# Design review: a nanobody against a Flavobacteriaceae SmpA / OmlA family protein

Target, the SmpA / OmlA family protein or one domain of it: MKFRILTLILIILTSCINETKFDSEVWNKKGVDWQVTDFREKMVADLIKSDTLIGLNKIELFELIGKPGREFDNKLEYLVREKYEWNVDPEYIKYLWVDLDKNGIVTNCYLEKTR

Starting nanobody: QVQLQESGGGLVQAGGSLRLSCAASERISNLRFVGWFRQGPGKEREFAAAIRLIGGRTYYADSVKGRFTISRDNDKNTVYLQMNSLKPDDTAVYYCAAIGRYKGGSGRDADDYDYWGQGTQVTVSS

A model of the two together, with the target as the first chain:
């Protein structure tokens, strides 16, 4: 009883901590398969809530988090995670969206989750 | 890791000037931010100024804007805080701090900073 409770608490503690601090070297690792790798997913909340990207121009932004997967008029899209489960369809895809003003300065960023 | 050493603190009359220096143990081009924070008697530590080392963009608290100027000398691995028109309310321990090149943070929140100097006392007499 006592030892099993301790083991369960340890497992819960290790599994409940899903966020890590942003680290641009980890974010920018090459050759990563985002279907099995959650590096960006674990740190994207810290990236957003710390306001790390706000006020950056594109040069500063790309140095920190790399080039986007897609670029639209005033929005940049970064793939964060593409997760598949037992089904062939993705369980979800997460994107970081980065909004730019007319001068190319980051004004906002947010996470989008889709199916 | 990065070590930071402040100097230039002291006693000055109101209206006077001081220049603080922050010497880094590594090249400051390997840092994302260097900033100055201050803690007055009985107060919480507060942001004063910061410089983003890539591009040299500077940031100031409203309370010091127009009076304080942050600058850098890459060759000397040093960041400066020029403090003009000093007021008694500027009396504080001034801390230099840095954010590593690959780390996040806005540069204006003390919690963003990984490396801290020991502090230097600035006292402004009336």
């Amino acid at each position: 009883m006592k030892f099993r409770i301790l083991t369960l608490i340890l497992i819960i503690l290790t599994s409940c901590i899903n966020e890590t601090k942003f680290d641009s070297e980890v974010w920018n690792k090459k050759g990563v398969d985002w279907q099995v790798t959650d590096f960006r997913e674990k740190m994207v909340a810290d990236l957003i809530k710390s306001d790390t990207l706000i006020g950056l121009n594109k040069i500063e932004l790309f140095e920190l988090i790399g080039k986007p997967g897609r670029e639209f008029d005033n929005k940049l899209e970064y793939l964060v995670r593409e997760k598949y489960e037992w089904n062939v369809d993705p369980e979800y895809i997460k994107y970081l969206w980065v909004d730019l003003d007319k001068n190319g300065i980051v004004t906002n960023c947010y996470l989008e989750k889709t199916r | 890791q990065v070590q930071l050493q402040e100097s230039g603190g002291g006693l000055v009359q109101a209206g006077g000037s001081l220049r603080l220096s922050c010497a880094a143990s590594e090249r400051i081009s390997n840092l994302r931010f260097v900033g100055w924070f201050r803690q007055g008697p009985g107060k919480e530590r507060e942001f004063a100024a910061a410089i983003r080392l890539i591009g040299g963009r500077t940031y100031y608290a409203d309370s010091v804007k127009g009076r304080f100027t942050i600058s850098r000398d890459n060759d000397k691995n040093t960041v400066y805080l020029q403090m003009n028109s000093l007021k008694p309310d500027d009396t504080a321990v001034y801390y230099c701090a840095a954010i590593g090149r690959y780390k996040g943070g806005s540069g204006r929140d003390a919690d963003d900073y990984d490396y801290w100097g020991q502090g230097t006392q600035v006292t402004v007499s009336s």

The site combines helices and loops, with acidic side chains beside the target's Leu56 and Leu64. In the starting binder, Arg52 and Arg57 of CDR2 form salt bridges with target Glu60. In CDR3, Arg101 pairs with target Glu63, Lys103 pairs with target Asp23, and Tyr102 lies against target Ser24 and Glu25.

All structures and outcomes here are a model's predictions, plausible but unverified by experiment. Numbering runs sequentially along each chain, without an antibody scheme. Every change is to the binder, and the starting design is the first lead.

## 1. Positions 32, 101 and 102

Threonine in place of Arg32, methionine in place of Arg101 and glutamine in place of Tyr102 likely make a much looser binder than the current lead. The model cannot place this design reliably. Methionine cannot keep the salt bridge to target Glu63, and glutamine offers target Ser24 and Glu25 less nonpolar surface. Either could matter.

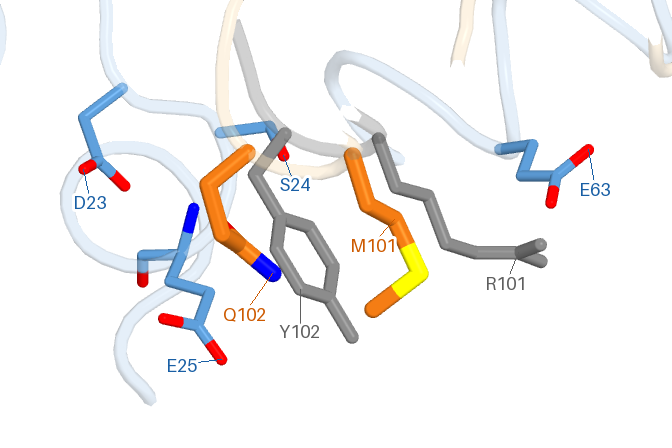
Gln102 and Met101, laid onto the lead's pose near target Ser24, Glu25 and Glu63, with old side chains gray, new ones orange and target residues blue. These views use one predicted model apiece and draw its polar contacts as dashes; the text goes by what most predictions agree on, which may be fewer bonds.

## 2. Positions 54, 57 and 101

All told, the design with phenylalanine in place of Ile54, leucine in place of Arg57 and valine in place of Arg101 is predicted to bind far more weakly. Its pose is uncertain. Greasy side chains replace arginines that paired with target Glu60 and Glu63, probably a poor trade on an acidic surface.

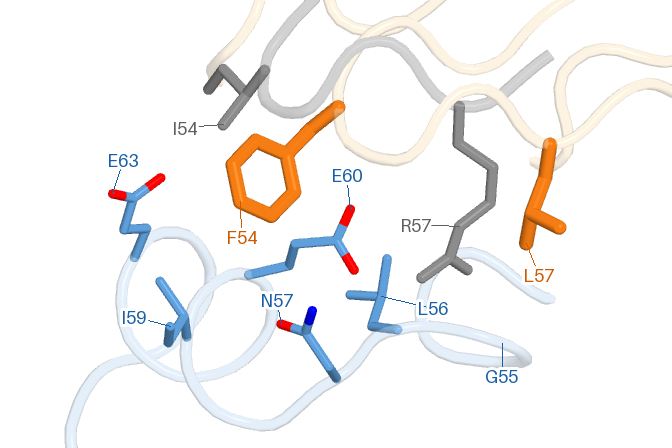
Phe54 and Leu57 with target Gly55, Leu56, Glu60 and Glu63.

## 3. Positions 32, 52 and 54

With asparagine in place of Arg32, lysine in place of Arg52 and valine in place of Ile54, predicted binding weakens, and no dependable pose emerges. Lysine keeps the charge but lacks the flat guanidinium group of an arginine that met target Leu56 and Glu60. The other changes shorten side chains that only grazed the target. The cause is unresolved.

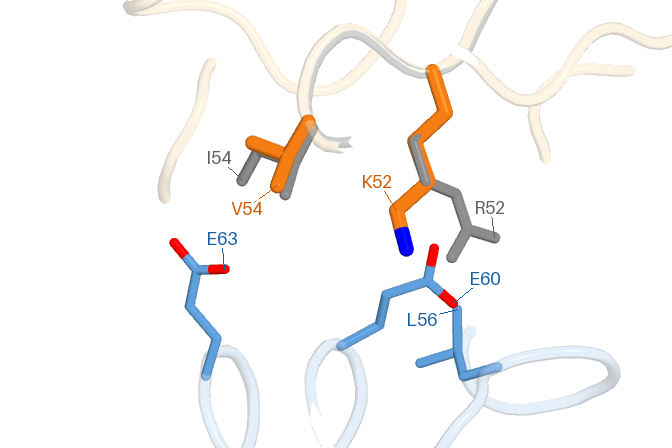
Lys52 and Val54, overlaid on the lead's pose beside target Leu56, Glu60 and Glu63.

## 4. Positions 32, 101 and 103

The thing to know about tyrosine in place of each of Arg32, Arg101 and Lys103 is that the set greatly weakens the predicted interaction. The model finds no convincing placement. Tyrosine can donate a hydrogen bond, but it cannot supply the charge that CDR3 offered target Glu63 and Asp23.

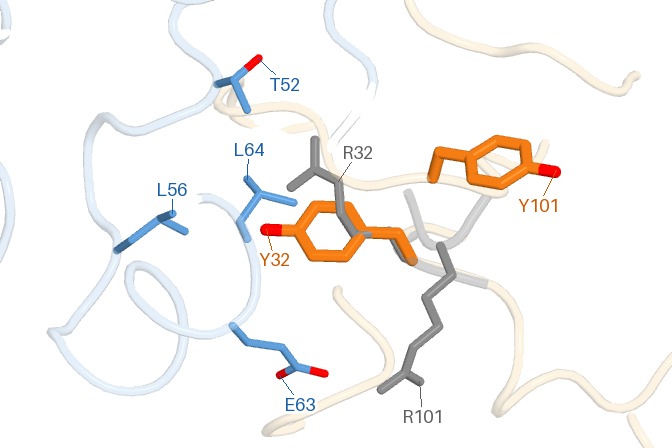
Tyr101 and Tyr32, overlaid on the lead's pose near target Thr52, Glu63 and Leu64.

## 5. Positions 52, 54 and 105

Glutamate in place of Arg52, phenylalanine in place of Ile54 and serine in place of Gly105 likely loosen binding a great deal. The pose is unreliable. In the lead's arrangement, the new glutamate would face target Glu60, plausibly turning attraction into repulsion.

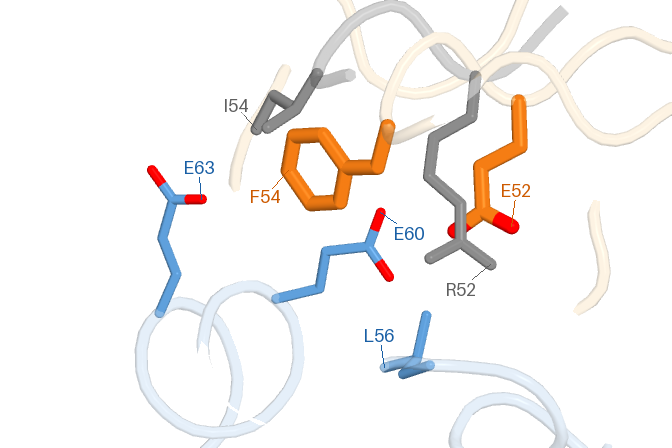
Glu52 and Phe54 with target Leu56, Glu60 and Glu63.

## 6. Positions 32, 105 and 106

All told, the design with lysine in place of Arg32, serine in place of Gly105 and arginine in place of Ser106 is expected to bind much more weakly. It has no settled pose, despite added positive charge where Ser106 brushed target Ser50 and Asp51. The backbone of Gly105 hydrogen-bonds to target Thr52 in the lead, and a side chain there may hinder that close approach.

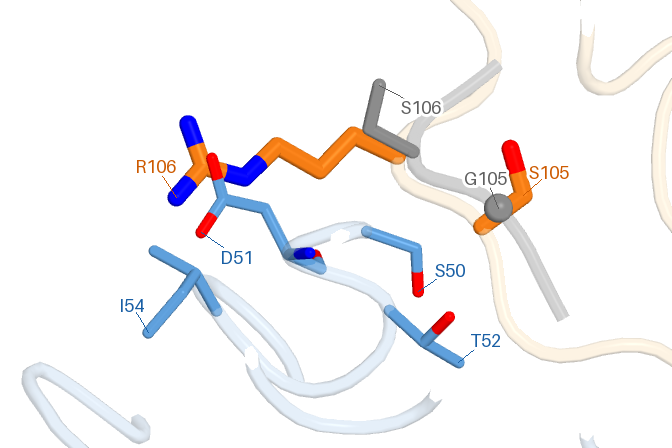
Arg106 and Ser105, overlaid on the lead's pose near target Ser50, Asp51 and Thr52.

## 7. Positions 32, 103 and 105

With lysine in place of Arg32, leucine in place of Lys103 and serine in place of Gly105, predicted binding falls sharply. Placement is again uncertain. Leucine gives up the salt bridge to target Asp23. Ser105 recurs in poorly faring designs, which casts suspicion on it without isolating it.

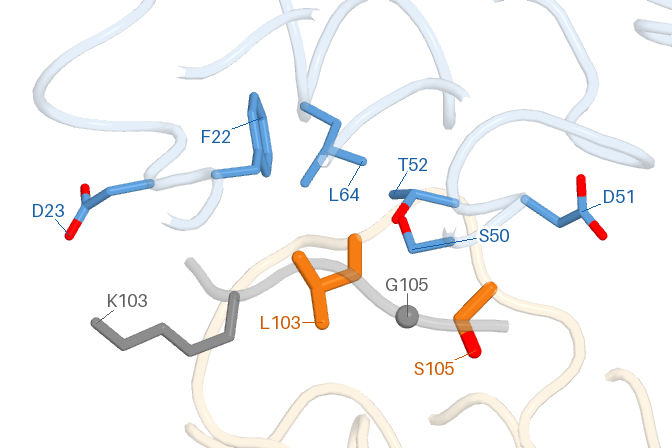
Ser105 and Leu103, overlaid on the lead's pose near target Phe22, Asp23 and Thr52.

## 8. Positions 102, 104 and 105

The thing to know about glycine in place of Tyr102, isoleucine in place of Gly104 and tyrosine in place of Gly105 is that together they weaken the modelled interaction. No trustworthy pose results. The changes strip away the side chain resting on target Ser24 and Glu25 and add bulk near target Phe22 and Thr52, where the loop may need room.

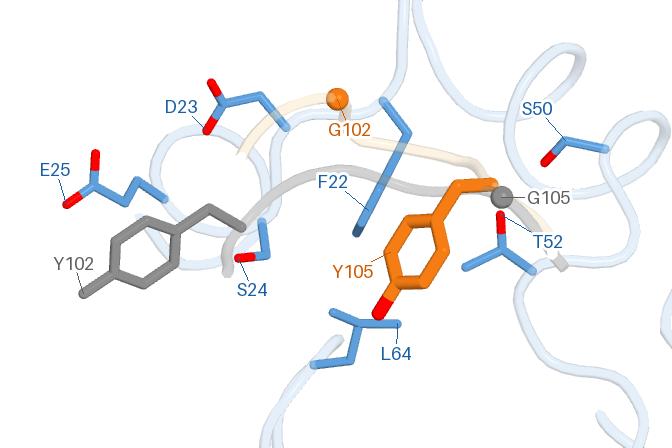
Tyr105 and Gly102, overlaid on the lead's pose near target Ser24, Glu25 and Thr52.

## 9. Positions 32, 101 and 104

Glycine in place of Arg32, threonine in place of Arg101 and phenylalanine in place of Gly104 likely make a far looser binder. The model cannot settle on a complex. Target Glu63 loses its charged partner, and a large ring may crowd the spot where Gly104 skimmed target Phe22 and Thr52.

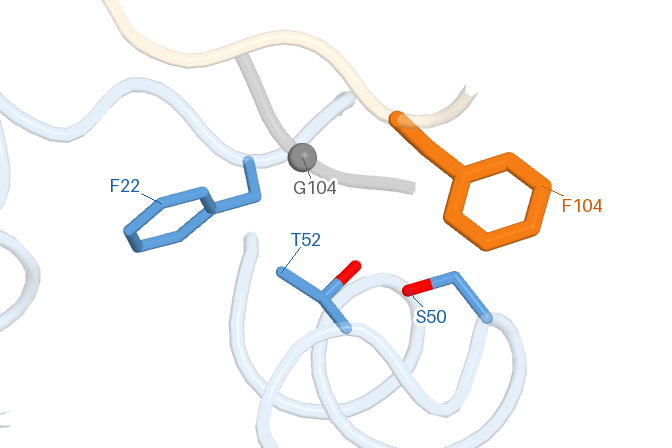
Phe104 with target Phe22, Ser50 and Thr52.

## 10. Positions 52, 103 and 106

All told, the design with methionine in place of Arg52, phenylalanine in place of Lys103 and arginine in place of Ser106 is predicted to bind more weakly. Its placement is doubtful. Methionine might still reach target Leu56, but neither it nor phenylalanine can keep the salt bridges to target Glu60 and Asp23. The added arginine apparently does not compensate.

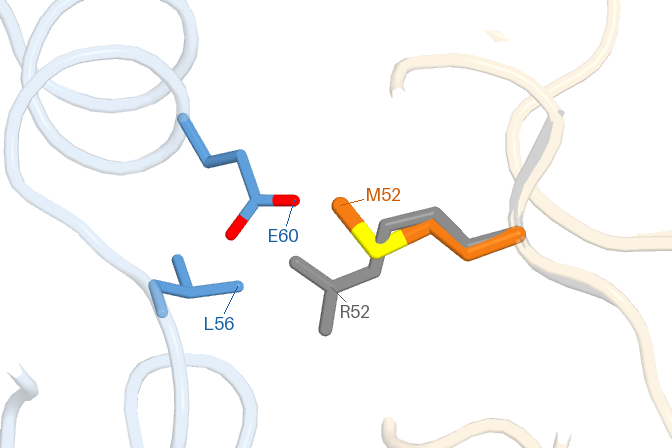
Met52, overlaid on the lead's pose beside target Leu56 and Glu60.

## 11. Positions 54, 58 and 112

With methionine in place of Ile54, isoleucine in place of Thr58 and tyrosine in place of Asp112, predicted binding improves. Asp112 had no lasting contact, whereas Tyr112 rests against target Lys21, Asp46 and Ser50 and hydrogen-bonds to Asp46. The backbone of binder Asp111 gains a hydrogen bond to target Lys21.

In CDR2, flexible Met54 settles against target Glu60 and Glu63, which isoleucine only grazed. Position 58 makes no steady contact before or after. The broader interface probably explains the gain, and all three changes enter the new lead.

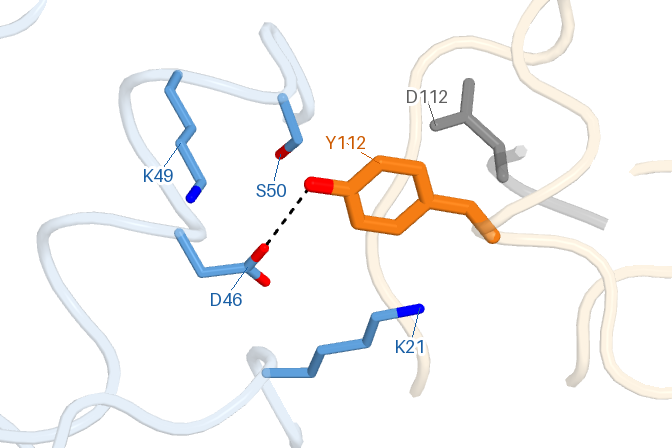
Tyr112 with target Lys21, Asp46, Lys49 and Ser50.

## 12. Positions 31, 54 and 112

The thing to know about phenylalanine in place of Leu31, isoleucine in place of Met54 and aspartate in place of Tyr112 is that they greatly weaken the predicted interaction. Asp112 has only a backbone hydrogen bond to target Lys21, and Ile54 lies against target Leu56 and Glu60. Position 31 stays out of steady contact.

The pose shifts: binder Arg52 trades its salt bridge with target Glu60 for hydrogen bonds to the backbone of target Asp51 and Ile54. The result suggests that Met54, Tyr112 or both matter, and the current lead keeps them.

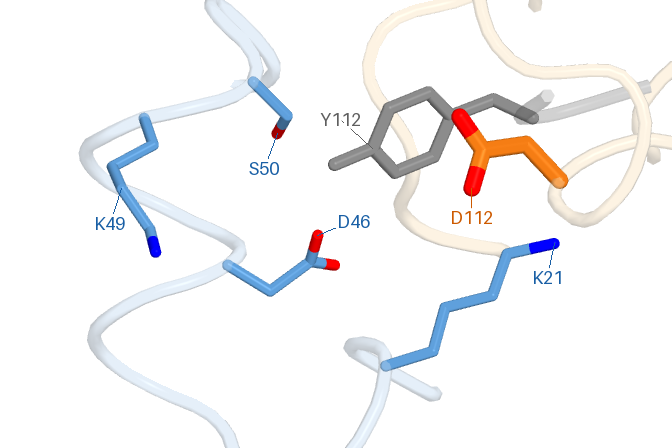
Aspartate in place of Tyr112, with target Lys21, Asp46 and Ser50.

## 13. Positions 55, 101 and 102

Isoleucine in place of Gly55, lysine in place of Arg101 and phenylalanine in place of Tyr102 likely make the binder much looser than the current lead. Lys101 keeps the salt bridge to target Glu63, and Phe102 keeps the backbone hydrogen bond with target Ser24. However, Phe102 no longer nestles against target Ser24 and Glu25, and binder Met54 loses target Glu63. Ile55 only brushes target Gly55 and Glu60. Lost packing may be the cost, though no single change can be blamed.

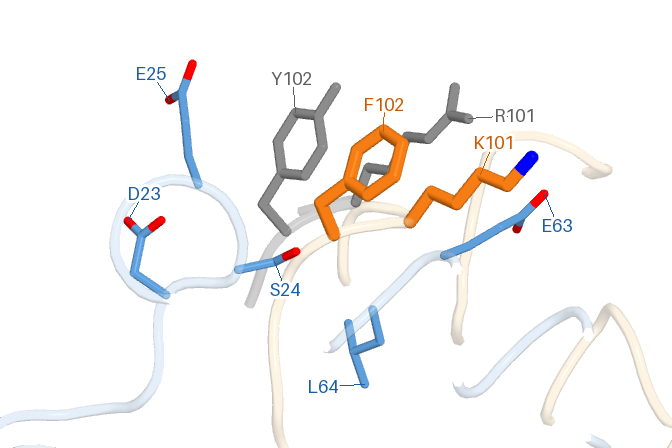
Phe102 and Lys101 with target Ser24, Glu25 and Glu63.

## 14. Positions 32, 102 and 111

All told, the design with tyrosine in place of Arg32, leucine in place of Tyr102 and asparagine in place of Asp111 is predicted to bind more strongly. Arg32 lay against target Leu64, while Tyr32 sits on target Thr52 and hydrogen-bonds to its backbone. Leu102 preserves the packing on target Ser24 and Glu25 and the backbone bond to Ser24, so these need no aromatic ring. Asn111 keeps the backbone bond to target Lys21.

Binder Met54 leaves target Glu63 for Leu56 and Leu64, a natural match for a nonpolar chain. Binder Arg52 gives up target Leu56 and the Glu60 salt bridge, bonding instead to the backbone of target Ile54. This design becomes the lead. Tyr32 also appeared in design 4, where the lost CDR3 charges may have outweighed any benefit.

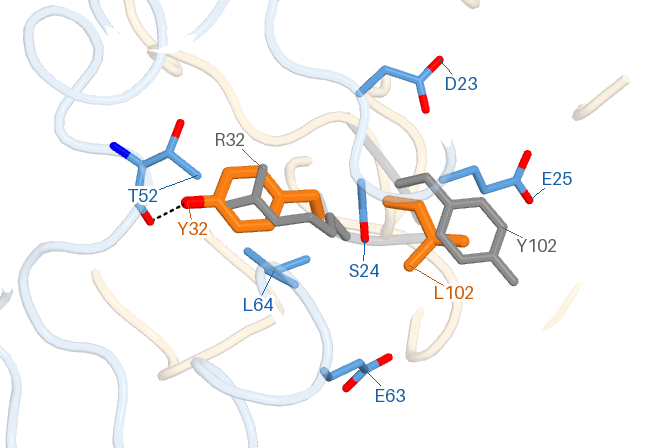
Leu102 and Tyr32 with target Ser24, Glu25, Thr52 and Leu64.

## 15. Positions 31, 34 and 110

With phenylalanine in place of Leu31, isoleucine in place of Val34 and glutamate in place of Ala110, predicted binding improves. None of these positions holds a steady contact before or after, and the only gain is renewed packing of binder Tyr112 against target Ser50. The contacts explain little, though an effect on loop shape is possible. All three changes carry forward, including Phe31, which was also part of design 12.

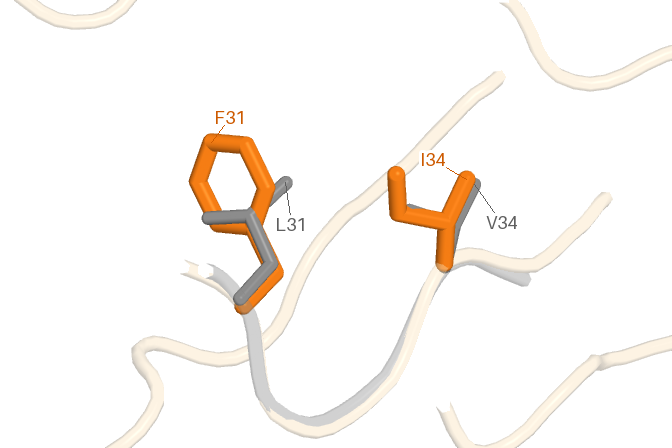
Phe31 and Ile34, with no target residue close enough to be drawn.

## 16. Positions 32, 54 and 112

The thing to know about arginine in place of Tyr32, leucine in place of Met54 and aspartate in place of Tyr112 is that they sharply weaken the predicted interaction. Arg32 merely skims target Thr52 and Leu64. Leu54 keeps target Glu60 but misses Leu56 and Leu64, perhaps for lack of reach, and binder Gly55 loses its backbone bond to target Glu60. Asp112 forms a salt bridge with target Lys21, which seemingly cannot make up for the lost packing and hydrogen bonds. The current lead stands.

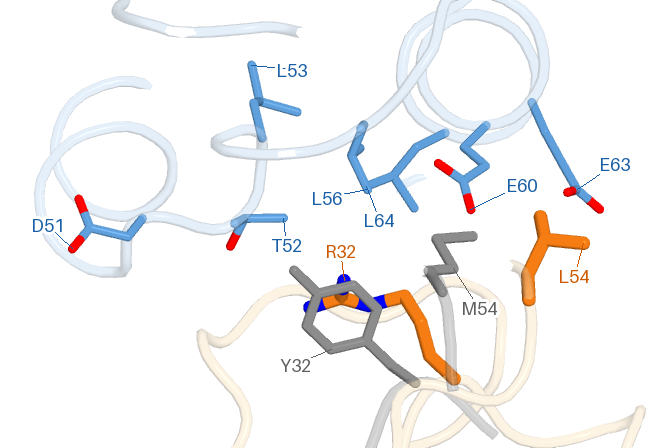
Leu54 and Arg32 with target Thr52, Leu56, Glu60 and Leu64.

## The final design and what the predictions favor

Design 15 is the best overall. It combines the changes from designs 11, 14 and 15, has a confidently modelled interface and is predicted to bind far better than the start.

Final sequence: QVQLQESGGGLVQAGGSLRLSCAASERISNFYFIGWFRQGPGKEREFAAAIRLMGGRIYYADSVKGRFTISRDNDKNTVYLQMNSLKPDDTAVYYCAAIGRLKGGSGRDENYYDYWGQGTQVTVSS

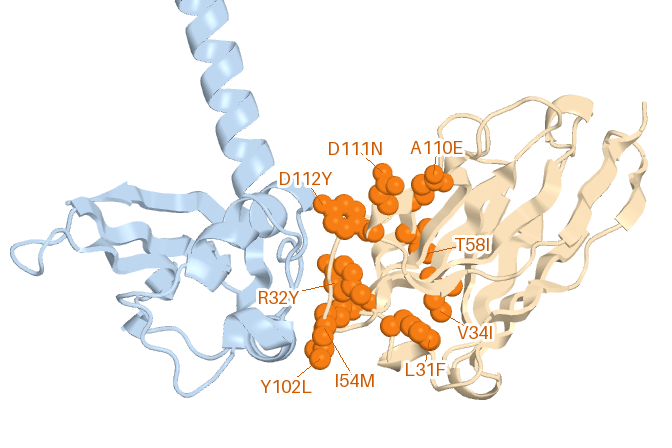
The final complex, with the target pale blue, the binder pale orange and side chains that differ from the start as orange spheres.

Because changes always came in groups, the preferences at single positions are inferences. The predictions favor positive charge in CDR3, with Arg101 facing target Glu63 and Lys103 facing target Asp23. They favor tyrosines that both pack and hydrogen-bond, Tyr32 at target Thr52 and Tyr112 at target Lys21, Asp46 and Ser50. Binder position 54 suits a long, flexible nonpolar chain such as methionine, spanning target Leu56, Glu60 and Leu64. At position 102, leucine or tyrosine covers target Ser24 and Glu25.

Backbone hydrogen bonds complete the interface: from binder Gly55, Leu102, Gly105 and Asn111 to target Glu60, Ser24, Thr52 and Lys21 respectively, and from the Arg52 side chain to the main chain of target Ile54. The predictions discourage replacing binder Arg52, neutralizing positions 101 or 103, adding side chains at Gly55, Gly104 or Gly105, and returning to aspartate at 112.